Engineer: This site on the bacterial ribosomal protein uL23 mixes oily side chains with charged groups and exposed backbone. How does a 63-residue minibinder cover the oily parts without stranding the polar ones?

The target is: MNKFDVIIKPLVTEKSMAEMENNKYTFQVAKNATKPEIKSAVEEIFNVKVEKVTTMNVRGKKKRQGATFGFTPSWKKAIVKLKEGSNTIEFFDSIQ

The starting binder is: SEEEAKKLLNKIIEIAEKYAESKIKKFLKAIAEYLFKLADRVGKDEAIEYLKDFLSVLERRFQ

Co-folded model of the target and the binder:
């Protein structure tokens, strides 16, 4: 799987920003992405060393669809802990 | 619109430069650039929404 297909986007919330103090960084990832794939993708895209990957499934949001309600698709969240002493994450578009 | 995305990107970078500690500053800028470039994969309207959400979080945290 392409590394940009594995990592969909960084998630930026008040909670995820607070977790950065603990070297933890949060991403939305492909539903079928495995922890080793997520680790490799983050290391390549952001030029860092990953200590641990935690994944979880997140329920989609309720939204209106015409006269009824539906839900957006569920999605996978990954919390990636960097090794202590690793560089701060930098984006390297295709490793430039 | 691409002009809107660039304005959002620049505002996010400005806040990061002004308020973030050096360790977090690089990451915030990398996120903003990643989200700006994401338009090529998901479309400009969706990328703009992501940038707006990011700016909202920064404003609440730093301002």
């Amino acid at each position: 799987m392409n590394k940009f297909d594995v990592i969909i986007k960084p998630l930026v919330t008040e909670k995820s920003m607070a977790e950065m103090e603990n070297n933890k960084y949060t991403f939305q990832v492909a539903k079928n992405a495995t922890k080793p794939e997520i680790k490799s993708a983050v290391e390549e895209i952001f030029n860092v060393k990953v200590e641990k990957v935690t994944t979880m499934n997140v329920r989609g949001k309720k939204k209106r669809q015409g006269a009824t309600f539906g839900f957006t698709p569920s999605w996978k969240k990954a919390i990636v802990k960097l090794k202590e002493g690793s560089n701060t994450i930098e984006f390297f578009d295709s490793i430039q | 619109s691409e002009e809107e995305a660039k304005k959002l990107l620049n505002k996010i970078i400005e806040i990061a430069e002004k308020y973030a500690e050096s360790k977090i500053k690089k990451f915030l800028k990398a996120i903003a650039e990643y989200l700006f470039k994401l338009a090529d994969r998901v479309g400009k309207d969706e990328a703009i929404e992501y940038l707006k959400d990011f700016l909202s979080v920064l404003e609440r945290r730093f301002q």

Analyst: Every structure and binding effect here is a model's prediction, with no assay behind it.

Engineer: Binder V57, in helix 3, rests against target V12 and T13. Is V57I likely to harm binding?

Analyst: No, it is likely neutral, so valine stays. Isoleucine also reaches target M17, apparently adding little.

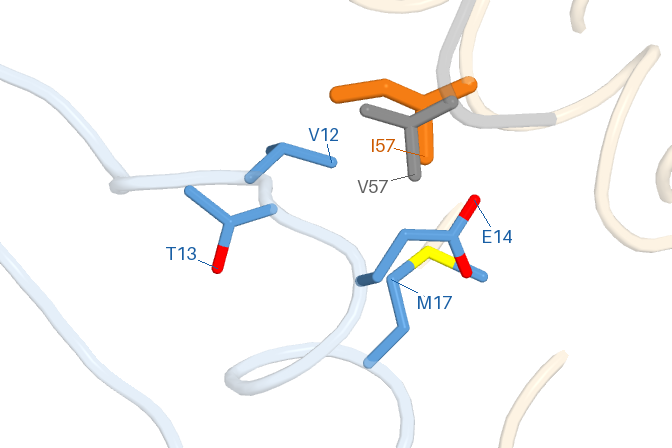
V57I is shown with the old side chain in gray, the new in orange, and target V12, T13, E14 and M17 in blue. These views use one predicted model apiece and draw its polar contacts as dashes; the description keeps to bonds found in a majority of the models.

Engineer: Binder I24, in helix 2, grazes target M20. With I24K+V57F, which also replaces that valine, would the binder hold more firmly?

Analyst: No, less firmly, by prediction. No reliable bound arrangement emerges. Charge near methionine or a crowding ring could be responsible, but neither edit is isolated.

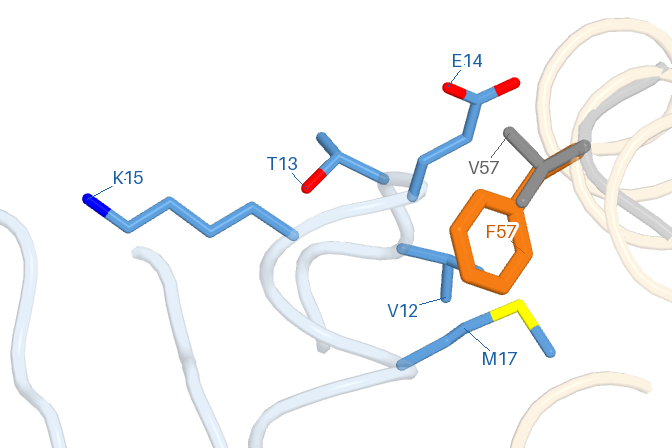
V57F is overlaid on the earlier design's pose beside target V12, T13, E14, K15 and M17.

Engineer: Binder Y50, in helix 3, lies against target K9. If the best design so far acquires Y50K, which way does binding move?

Analyst: Sharply downward, most likely, and the binder's placement becomes uncertain. The ring plausibly covers the hydrocarbon stem of K9, whereas another lysine would repel its charge.

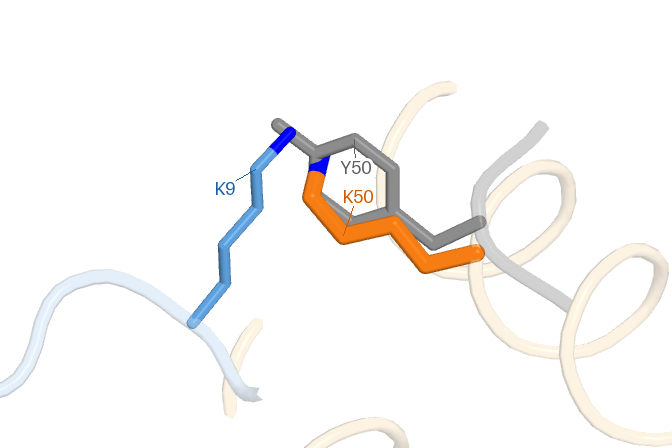
Y50K is shown beside target K9.

Engineer: Binder Y34, in helix 2, touches target F4, P10, I45, F46 and F91, and hydrogen-bonds to the I7 backbone. Is binding preserved with Y34R?

Analyst: No, predicted binding is greatly reduced, with no dependable pose. Arginine probably fits poorly because it brings charge into a hydrophobic pocket.

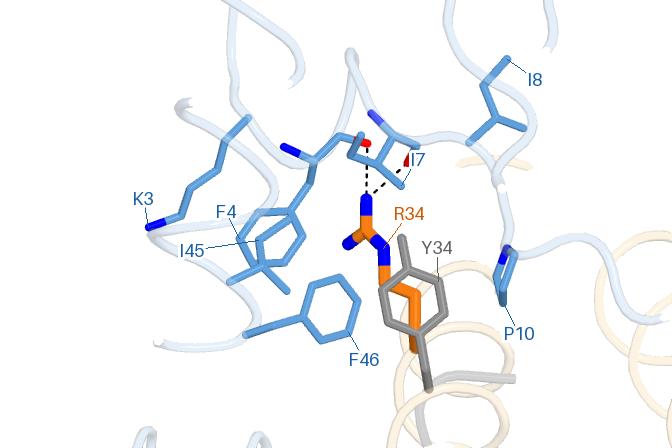
Y34R is shown among target F4, I7, P10, I45 and F46.

Engineer: In helix 2, binder A30 touches target E90 and F91, while binder R41 touches target F4 and forms a salt bridge with D5. Is A30L+R41L likely to be harmful?

Analyst: Yes, likely harmful. The complex is too uncertain to read contacts from. Crowding at position 30 and loss of the salt bridge are both possible causes.

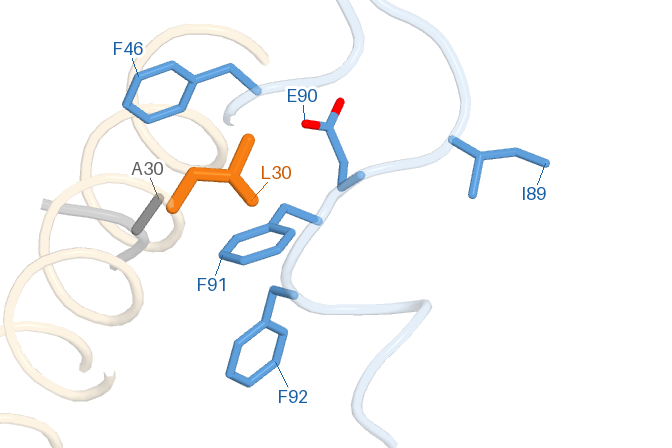
A30L is shown near target F46, I89, E90, F91 and F92.

Engineer: Binder L35, in helix 2, only brushes target K9 and P10. Would L35Y give a firmer hold?

Analyst: Yes, a firmer one is predicted, and this becomes the best design so far. Tyrosine meets target P10 and V12 and hydrogen-bonds to the P10 backbone. Its ring probably covers nonpolar surface while its hydroxyl satisfies a carbonyl.

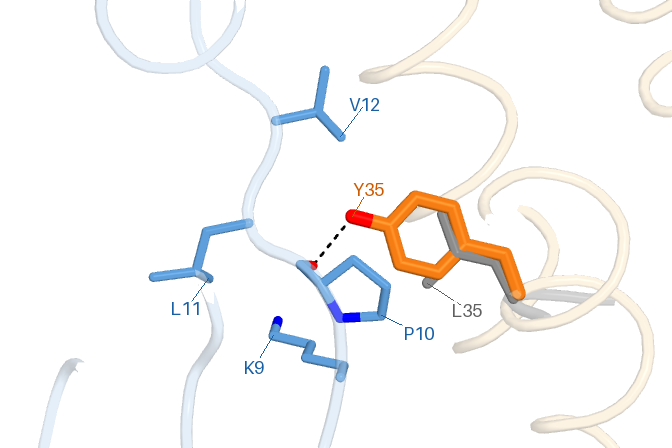
L35Y is shown beside target K9, P10, L11 and V12.

Engineer: Binder I24 still just skims target M20. Where would I24P move binding?

Analyst: Downward, most likely. Proline contacts M20, but neighbors shift: binder Y35 loses its packing against target P10, binder E33 leaves target F91, and binder Y34 trades target I45 for I8. Proline's constrained backbone may reposition helix 2.

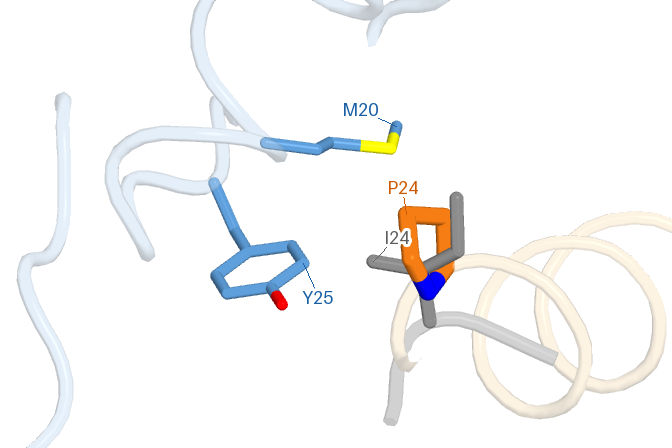
I24P is shown with target M20 and Y25.

Engineer: Binder F36, in helix 2, has no consistent target contact. Is binding preserved with F36Y?

Analyst: Yes, essentially preserved in the model, and the edit is not kept. Tyrosine finds no steady partner either, so its hydroxyl presumably contributes nothing.

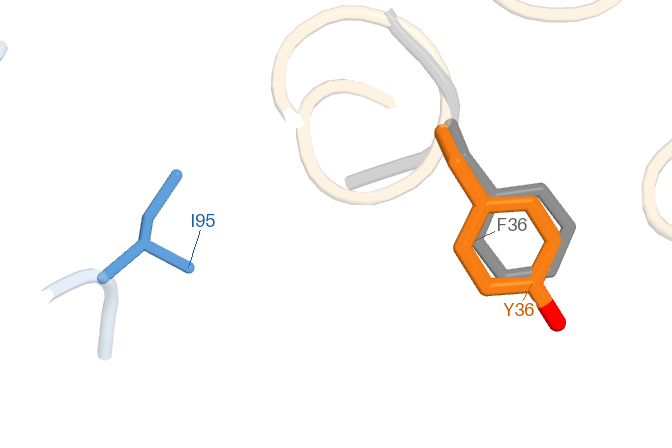
F36Y is shown near target I95.

Engineer: In helix 2, binder F27 sits among target M20, Y25, F27, F46 and I89, and binder E33 touches target F91. Is F27M+E33I likely to hurt?

Analyst: No, it is likely beneficial, and both edits carry forward. Methionine contacts target Y25, F46 and L82, while isoleucine has no stable contact at this stage. A flexible chain may fit that pocket better than a ring, but the credit cannot be divided between the edits.

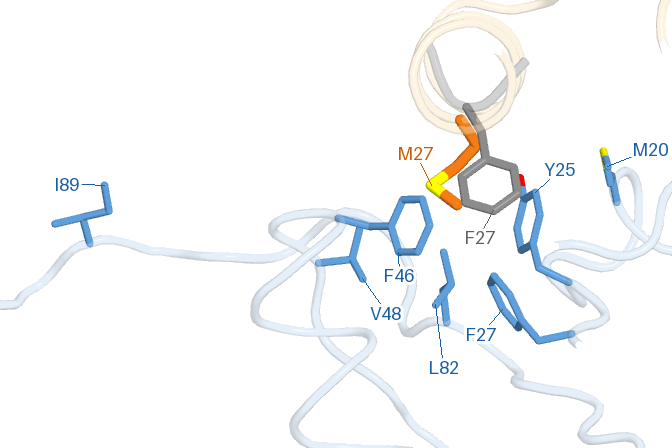
F27M is shown among target M20, Y25, F27, F46, L82 and I89.

Engineer: Binder I24 now rests properly against target M20. Would I24P tighten the hold in this setting?

Analyst: No, the expected hold is looser. Proline gives up M20 and only grazes target Y25, so lost hydrophobic contact may add to any backbone strain.

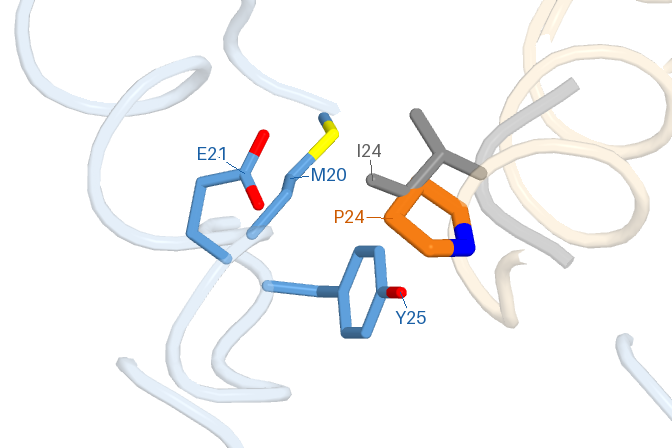
I24P is shown beside target M20, E21 and Y25.

Engineer: Binder R61, in helix 3, touches target M17 and forms a salt bridge with target E21. Which direction does R61W take binding?

Analyst: Upward, most likely, so it joins the best design so far. Tryptophan lies across target M17 and A18. Covering that nonpolar patch seems worth more than the salt bridge.

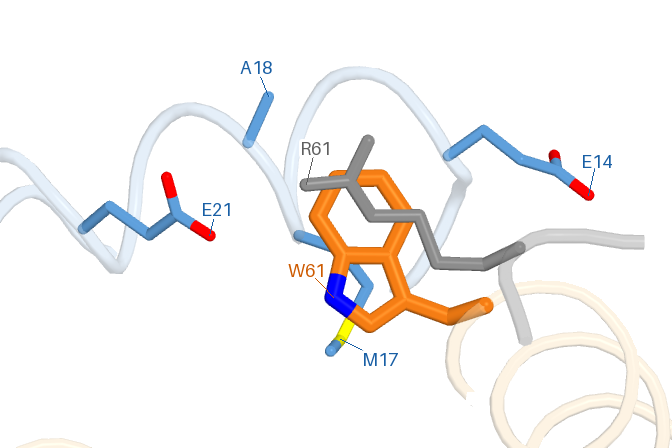
R61W is shown with target E14, M17, A18 and E21.

Engineer: Binder I24 contacts target M20, and binder Y34 fills its pocket while bonding to the target's I7 backbone. Does binding survive I24P+Y34F?

Analyst: It is greatly reduced in the prediction. Proline keeps M20, and phenylalanine stays in the pocket, adding target I8 and K9 but losing the hydrogen bond. That bond may matter, but proline is already unfavorable alone.

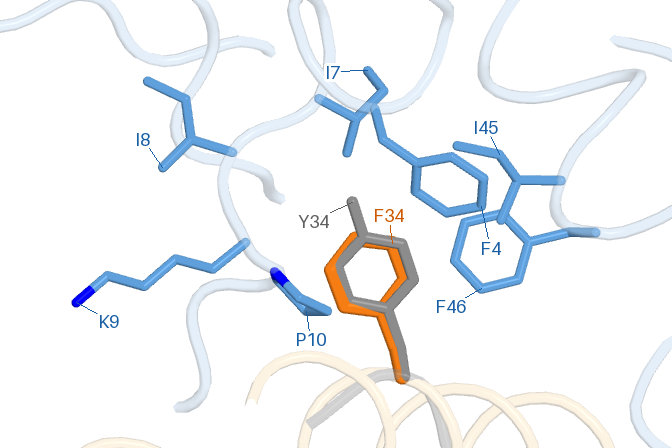
Y34F is shown among target F4, I7, I8, K9, P10, I45 and F46.

Engineer: Binder W61 covers target M17 and A18. Is W61L likely to be harmful?

Analyst: Yes, likely harmful. Leucine keeps M17 and, along with binder V57, picks up target E14, but it misses A18. Arginine misses it too, suggesting that the broad ring matters beyond simple hydrophobicity.

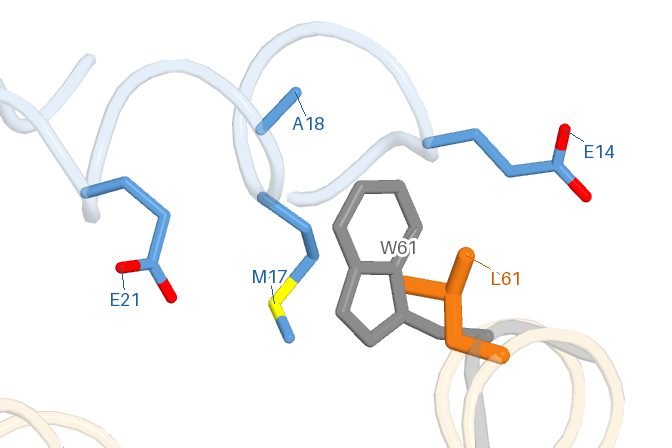
W61L is shown beside target E14, M17, A18 and E21.

Engineer: Binder E17, in helix 1, has no regular target partner, while binder F36 now touches target I95. Would E17D+F36Y hold more firmly?

Analyst: No, about as firmly as before in the model, and neither edit is kept. Neither new residue makes a lasting contact. Binder A30 gains target F91, and binder E21 approaches the like-charged target E21, changes that may be minor or cancel out.

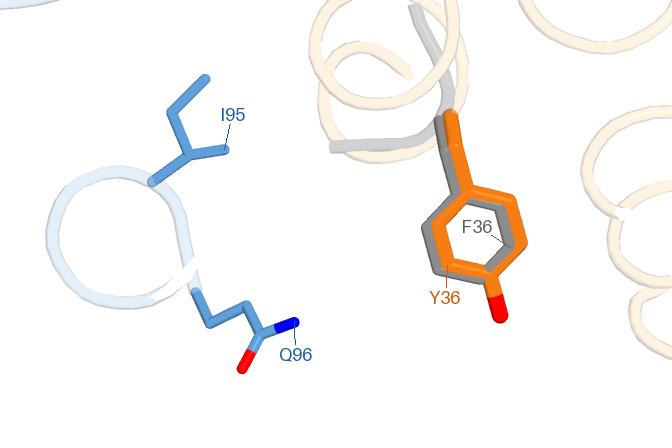
F36Y is shown near target I95 and Q96.

Engineer: Binder K26, in helix 2, leans on target I89. Where does binding go with K26N?

Analyst: Probably nowhere, so lysine stays. Asparagine lightly brushes target N87, T88 and F91, suggesting that the lysine's contact is dispensable.

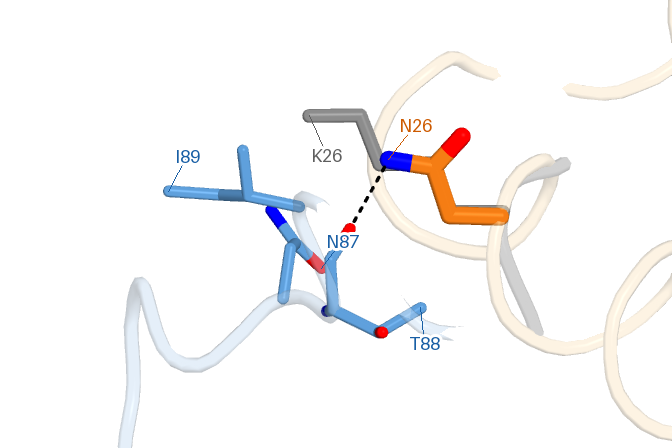
K26N is shown with target N87, T88 and I89.

Engineer: Binder I24 still sits against target M20. With W61 in place, is binding preserved with I24P alone?

Analyst: No, predicted binding falls steeply. Proline makes only glancing contact with target M20, E21 and Y25. It is unfavorable whether or not it keeps close contact with M20, which points toward a backbone effect. This also means Y34F cannot be blamed for the earlier paired loss.

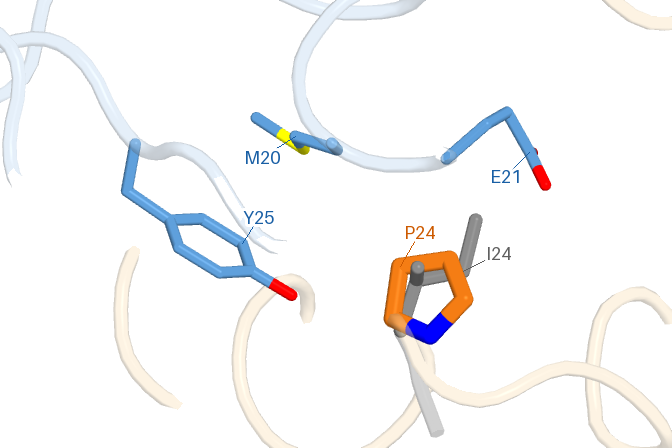
I24P is shown near target M20, E21 and Y25.

Engineer: Which design is best overall?

Analyst: The one carrying F27M+E33I+L35Y+R61W, with a confidently modelled interface and far better predicted binding than the start.

Its sequence is: SEEEAKKLLNKIIEIAEKYAESKIKKMLKAIAIYYFKLADRVGKDEAIEYLKDFLSVLERWFQ

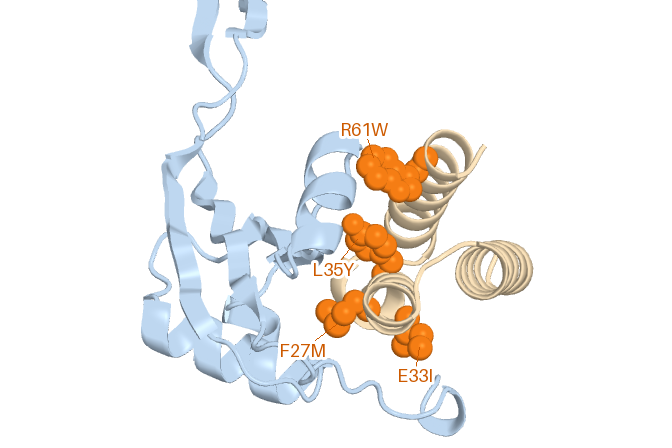
The final complex shows the target in pale blue and the binder in pale orange, with F27M, E33I, L35Y and R61W as orange spheres.

Engineer: What does this target want from a binder?

Analyst: The predictions favor tyrosines at binder positions 34 and 35, combining hydrophobic packing with hydrogen bonds to the target backbone at I7 and P10. They also favor binder Y50 along target K9, and a broad ring at 61 over target M17 and A18. Binder M27 and I33 are favored as a pair: in the final complex, the first reaches target Y25, F46 and L82, and the second meets F92 and I95.

Binder positions 26, 36 and 57 tolerate asparagine, tyrosine and isoleucine respectively, without expected gain. The predictions argue against proline at 24, positive charge at 34 or 50, and leucine in place of W61. I24K+V57F and A30L+R41L are disfavored as pairs, with their individual effects unresolved.